# Nanobody variants against an XRE-family regulator

The target was an XRE-family transcriptional regulator from Bacillota, a bacteriophage lambda repressor C1-like protein.

Target sequence: MLTPFGKFSRKLRIDNGELLKDMAGKLGVTSSYLSAVENGKRNAPHEWIDKISDLYSLSPEDRNDLMQAVQASQKVVKIDFEGISSEDRNAILALAREFKSLDEGDKEKIKNILLKNKKRRG

Starting nanobody, numbered sequentially along the chain: EVQLLESGGGEVQPGGSLRLSCAASGFTLSDYAMSWYRQAPGKQREWVSVITRRGTTYYAESVKGRFTISRDNAKNTLYLQMSSLRAEDTAVYYCAKPARYSPSGSLSGRGYWGQGTLVTVKP

This is the structural model for those sequences.
Amino acid sequence: MLTPFGKFSRKLRIDNGELLKDMAGKLGVTSSYLSAVENGKRNAPHEWIDKISDLYSLSPEDRNDLMQAVQASQKVVKIDFEGISSEDRNAILALAREFKSLDEGDKEKIKNILLKNKKRRG
Amino acid sequence: EVQLLESGGGEVQPGGSLRLSCAASGFTLSDYAMSWYRQAPGKQREWVSVITRRGTTYYAESVKGRFTISRDNAKNTLYLQMSSLRAEDTAVYYCAKPARYSPSGSLSGRGYWGQGTLVTVKP
């Protein structure tokens, strides 16, 4: 349910005796917006790494942990389909819809194909 | 020993001004992002303002343009200048030192708070 960022931010609030609305106020957003980021409905803005570090006096180690939590919480990728055939677009959308329900063997085959092609380009 | 002593509260008419002080001892105030919170009768405590280690200030929407947080590092003292006070600003005001991160993850869970100073804005 909570993303890695959401686990970090919730612990930070608990350690500081704060409510969700308090942290949201410090960030300049609504409580609903912060909750959506914590639950992975929205990506955490990258500028929050420095802002939260300043607002909560994070150590360099905690800032690094926050950065990793933000990166691990990215759940949405935008894909521009310009120049992509209708058939290829449908395949990309089917993959996005079905990937997480595939068994681990099929997931591994797809990962191997994608990594093999990336290395050949690379 | 960490201590935070708030002062400067009192009764004031609507539209009036007060300056709250928070004298800190047992730590260097400028090493932390220091905050003011308030708690009105029957309500949950809410954040009011913060000044970061670098001196950047942030305010709750309800007090923007009326309150100014500042500090005097030589006196180890945090301030909240309140102006254009309204009845809804009536509350006990607390200054707060944030919890520093700990590998144990729980330094009481809340940081350190003063005992508060009461501000009453007459209706």

All structures and outcomes here were inferred from computed predictions, not measured.

## 1. A33->P

The CDR1 swap A33->P was predicted to make the nanobody bind worse. Alanine had rested against target L55 and hydrogen-bonded through its backbone to target S57. Proline touched both but lost the bond, plausibly because it has no backbone NH to donate. Binder R53 also lost its hold on target S57 and L58.

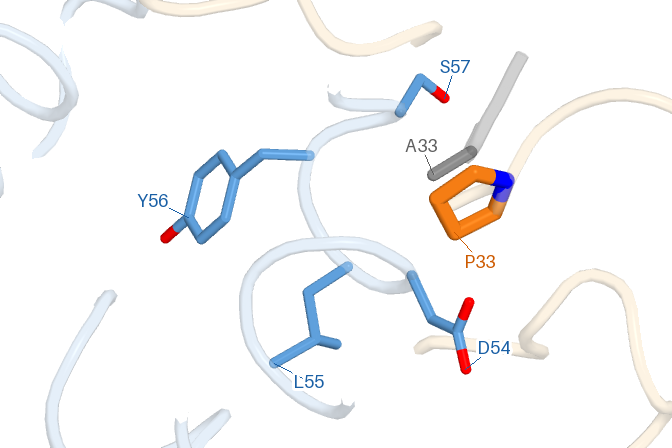
A33->P, with the old side chain gray, the new one orange, and target D54, L55, Y56 and S57 blue. Here and below, any dashes link polar atoms that lie close in one sampled model; the text follows the consensus of the predictions, so the two can differ.

## 2. Y58->F and G109->R

According to the model, Y58->F in CDR2 with G109->R in CDR3 left binding unaffected. Phenylalanine kept tyrosine's contact with target L55 but not K51, and binder position 109 only grazed target D15 either way. The tyrosine hydroxyl therefore seemed dispensable, though neither swap was kept.

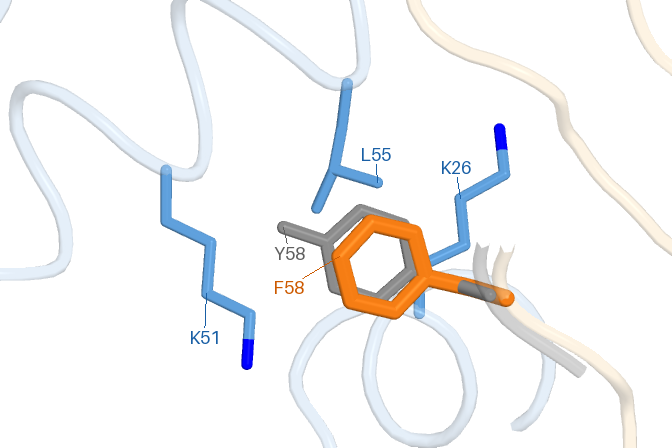
Y58->F beside target K26, K51 and L55.

## 3. T52->H and R54->N

Against the current lead, the CDR2 pair T52->H and R54->N likely lost on predicted binding. Threonine had leaned on target D54, while arginine formed a salt bridge with it. In the shifted pose, histidine reached target L55 and the K26 backbone, and the uncharged asparagine found no lasting partner. Binder A33 and W47 lost backbone hydrogen bonds too, so the cost may have spread beyond CDR2.

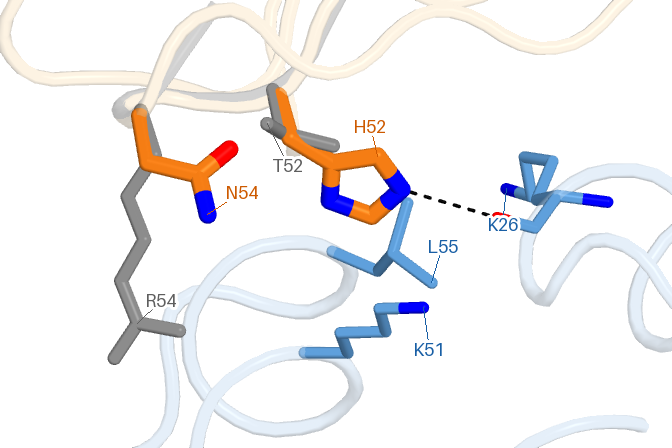
T52->H and R54->N near target K26, K51 and L55, with the old binder laid onto the new pose.

## 4. A33->V

A33->V made the binder a poorer predicted match for the target. Valine still met target L55, but the backbone bond to target S57 vanished, as did binder R53's bond to target L58. Valine does have a backbone NH, so a reason covering both it and proline is that this spot had little room beyond a methyl group.

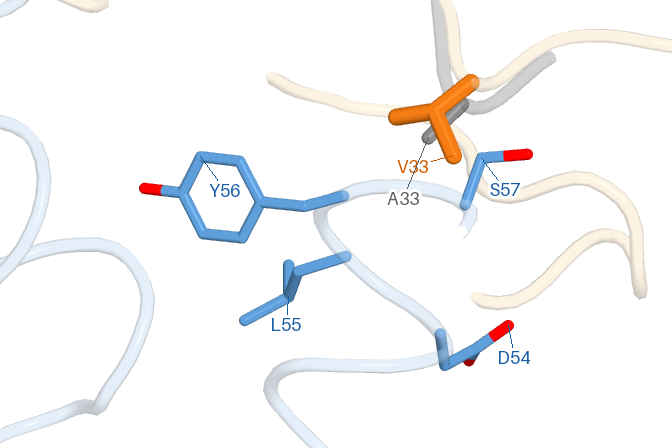
A33->V beside target D54, L55, Y56 and S57.

## 5. R53->Y and P98->Y

In the model, R53->Y in CDR2 with P98->Y in CDR3 decreased binding. Binder Y53 stayed against target S57 but lacked arginine's bond to the target L58 backbone. Where proline had only brushed the surface, Y98 engaged target N16, E18, K26 and Y56. However, the pose moved and binder A33 came away from target L55 and S57, so the added contacts apparently did not repay those displaced.

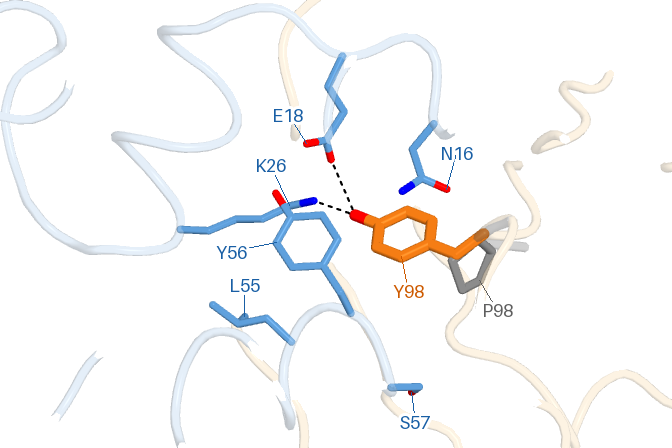
P98->Y among target N16, E18, K26, L55, Y56 and S57.

## 6. A33->H and R54->V

Compared with the current lead, A33->H plus R54->V lost heavily on predicted binding. The model could not place this binder reliably, leaving no new contacts to interpret. Crowding near target L55 and removal of the salt bridge to target D54 were both plausible causes.

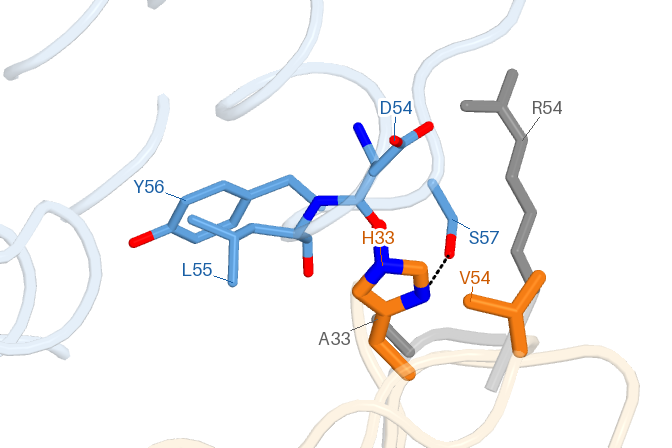
A33->H and R54->V with target D54, L55, Y56 and S57.

## 7. R53->Y and Y58->F

Together, R53->Y and Y58->F were predicted to weaken binding. Binder Y53 only skimmed target D54, giving up arginine's contacts with target S57 and L58, while F58 again kept target L55 but not K51. Since Y58->F was tolerated in variant 2, R53->Y was the likelier cause, although it was never tested alone.

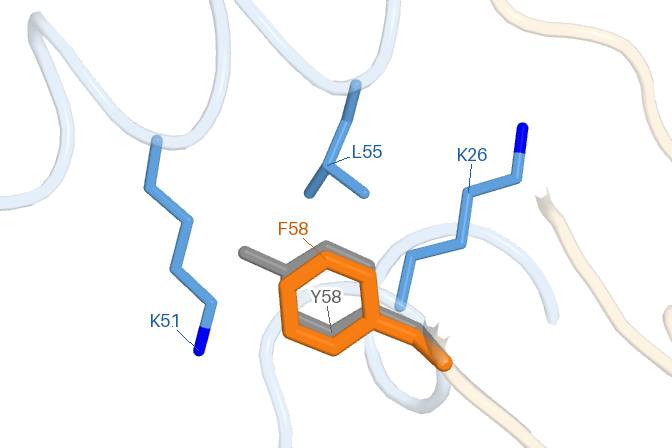
Y58->F near target K26, K51 and L55.

## 8. R100->Q

According to the model, the CDR3 swap R100->Q increased binding. Arginine had made no consistent contact, whereas glutamine hydrogen-bonded to the backbone of target S57. Its neighbor, binder Y101, gained a bond to target D15. A shorter, neutral amide, able to both donate and accept hydrogen bonds, may have fitted this target loop better. This variant became the current lead.

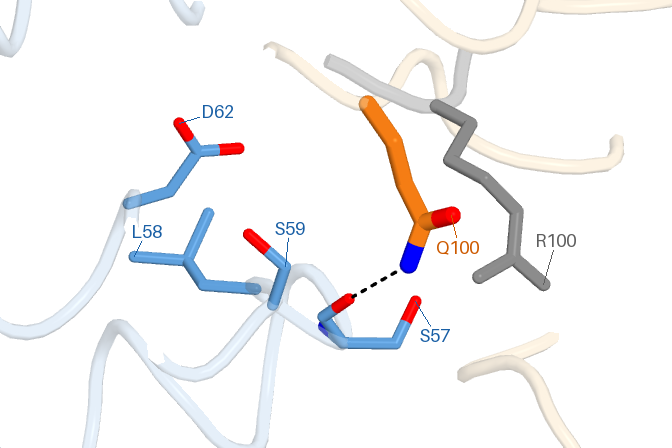
R100->Q beside target S57, L58, S59 and D62.

## 9. S102->T

Against the new lead, S102->T likely tied on predicted binding. Neither residue held a steady target contact from this CDR3 position, so the extra methyl group apparently had little to act on. Serine stayed.

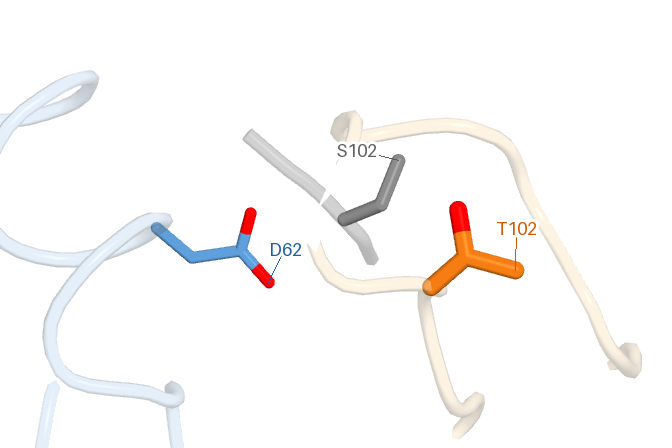
S102->T near target D62.

## 10. P98->S and A99->H

The CDR3 swaps P98->S and A99->H made the nanobody bind worse in the prediction. Serine turned proline's glancing contacts into packing with target Y56 and a hydrogen bond to target S57. Histidine preserved alanine's contact with target D15 and its backbone bond to target N16. Binder Y101 lost its bond to target D15, and removing proline may have loosened the loop, but the two swaps could not be separated.

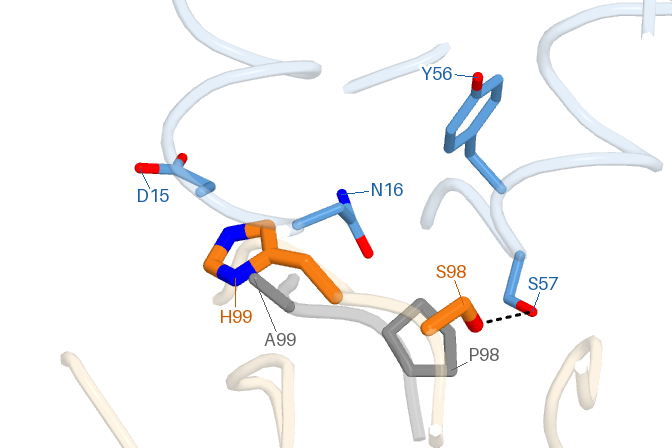
P98->S and A99->H with target D15, N16, Y56 and S57.

## 11. A99->S and Y101->E

The model indicated that A99->S with Y101->E reduced binding. Serine reproduced alanine's contacts, but glutamate kept none of tyrosine's with target K11, D15 and D62. Replacing a broad ring with a negative charge near two aspartates was a plausible cause, though a contribution from serine could not be excluded.

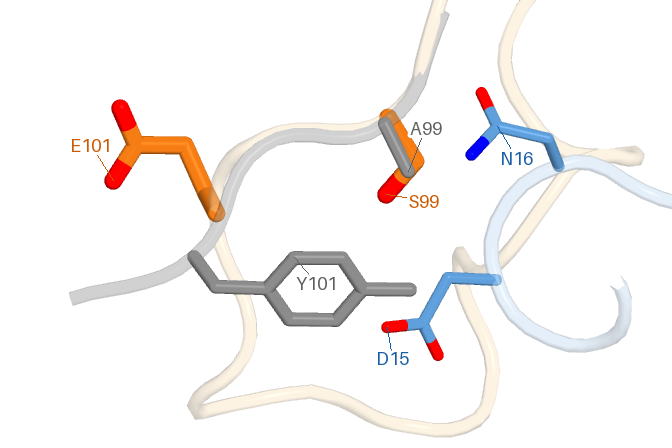
A99->S and Y101->E near target D15 and N16, with the old binder laid onto the new pose.

## 12. T56->N and G105->S

Set against the current lead, T56->N in CDR2 with G105->S in CDR3 came out about even on predicted binding. Asparagine added a hydrogen bond to target D54 where threonine had no stable contact, and binder T52 gained one as well. Binder position 105 remained unengaged. New polar bonds may only repay the cost of shedding water, and neither swap was carried forward.

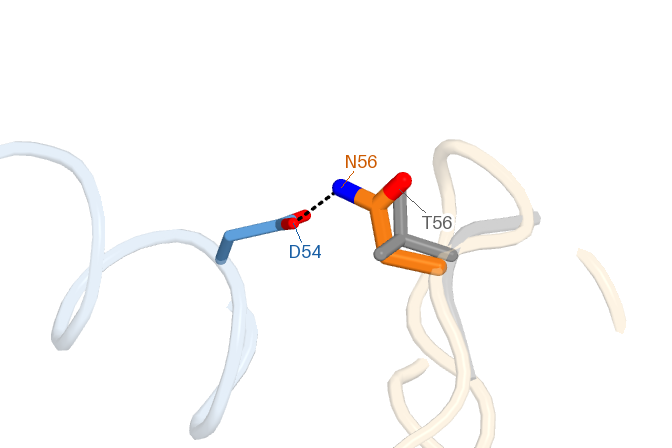
T56->N beside target D54.

## 13. P103->S and G111->A

P103->S and G111->A, both in CDR3, were predicted to make the nanobody bind better. Serine grazed target E61 just as proline had, and alanine lightly touched target D15 and N16 where glycine had no steady contact. These contacts did not explain the gain, which might have reflected the loop's preferred shape. Both swaps joined R100->Q in the current lead.

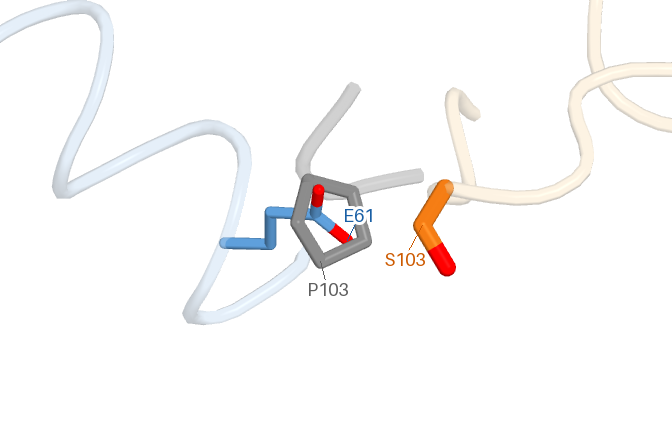
P103->S near target E61, with the old binder laid onto the new pose.

## 14. A33->L and Y101->N

According to the model, A33->L with Y101->N sharply decreased binding, and no trustworthy pose emerged. In the lead, binder A33 had bonded to target S57 while Y101 lay against target K11 and D62. Adding bulk at the first site and removing the ring at the second could each have hurt.

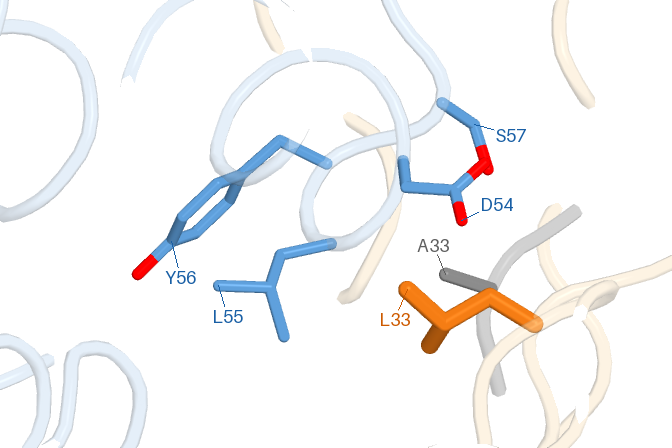
A33->L with target D54, L55, Y56 and S57.

## 15. A111->P

Against the current lead, A111->P likely lost on modelled binding. Proline retained alanine's faint contact with target D15 but not N16. Binder Y101 picked up target L12, while Q100 lost its bond to target S57. Proline's constrained backbone may have bent CDR3 unfavorably.

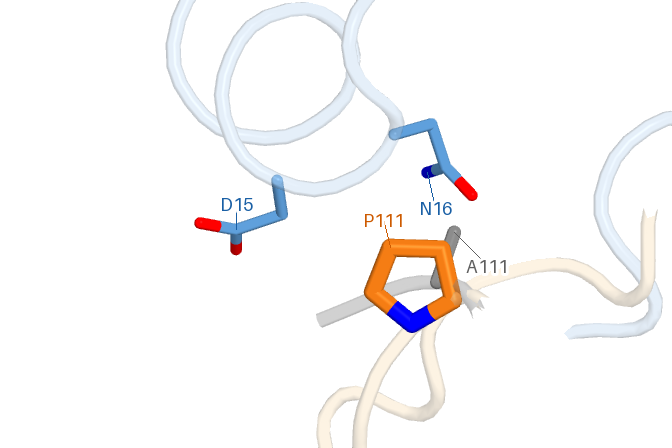
A111->P beside target D15 and N16.

## 16. S35->G and G105->R

S35->G in CDR1 with G105->R in CDR3 made for a better predicted binder. Serine had only brushed target K26, and neither new residue held a steady contact. Elsewhere, binder Y101 gained a backbone bond to target K11 and packing with L12, and binder S102 gained a backbone bond to target D62, although Q100's bond to target S57 disappeared. The benefit thus seemed indirect, perhaps a reseating of CDR3, and both swaps entered the lead.

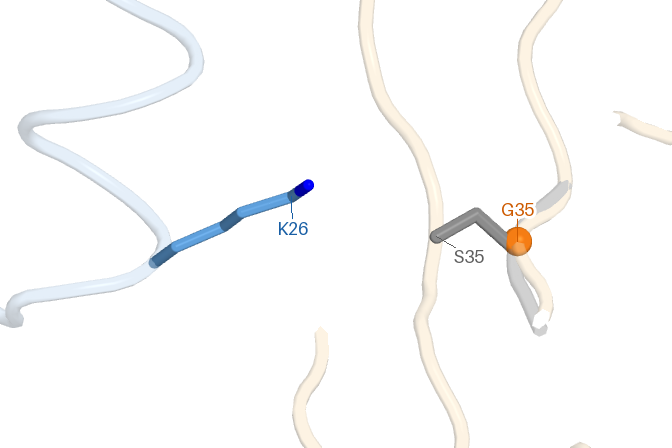
S35->G near target K26.

## 17. T52->R and Y58->L

In the model, the CDR2 swaps T52->R and Y58->L greatly decreased binding. Arginine kept threonine's packing with target D54 and added a salt bridge. Leucine, however, scarcely reached target K26 and L55, where tyrosine had lain against K51 and L55. Binder A33 also lost target Y56, and R53 lost its bond to target L58. The new charge pair apparently could not offset these losses.

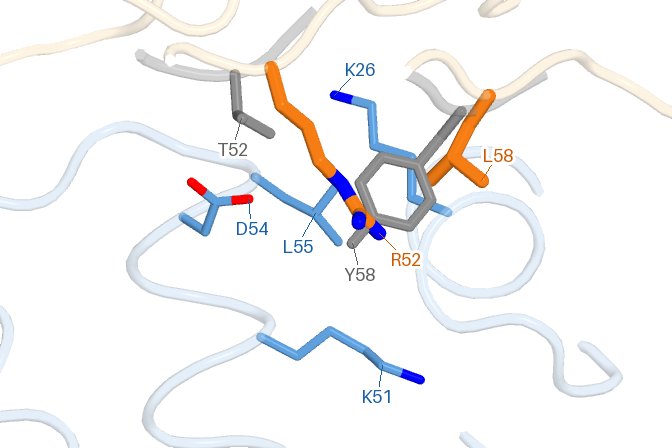
T52->R and Y58->L among target K26, K51, D54 and L55.

## The best design and what the target wants

Variant 16 was the best overall, with far better predicted binding than the start. It carried S35->G, R100->Q, P103->S, G105->R and G111->A.

Final sequence: EVQLLESGGGEVQPGGSLRLSCAASGFTLSDYAMGWYRQAPGKQREWVSVITRRGTTYYAESVKGRFTISRDNAKNTLYLQMSSLRAEDTAVYYCAKPAQYSSSRSLSGRAYWGQGTLVTVKP

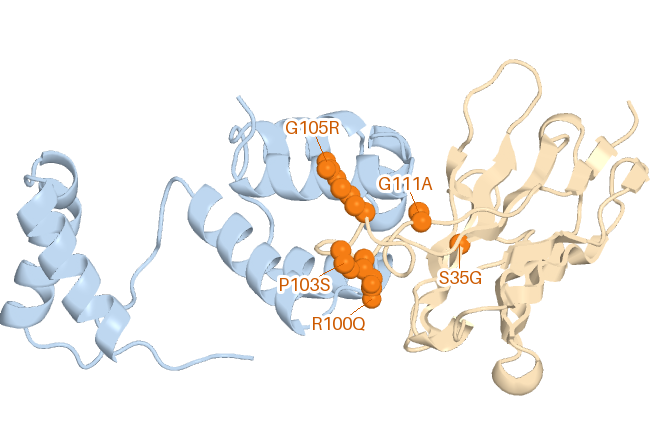
The final complex, with the target pale blue, the binder pale orange, and side chains that differ from the start as orange spheres.

The predictions favored a small alanine at binder position 33 and arginine at 53, both hydrogen-bonded to the target's S57–L58 loop. Along the preceding target helix, they favored compact binder T52 against D54 and an aromatic ring at binder position 58 against L55. Binder framework residues Y37, Q44, E46 and W47 covered the target's E18–K26 stretch but were never varied.

In CDR3, the favored binder had glutamine at 100, alanines at 99 and 111, and tyrosine at 101, which spanned target F8, K11, L12 and D62. Its small polar S102 bonded to target D62, and S104 to target K11 and D15.

The predictions argued against proline or extra bulk at binder position 33, and against proline at 111. Paired swaps also cautioned against enlarging T52, replacing R53, R54 or P98, or removing the ring at 58 or 101, even when new contacts appeared.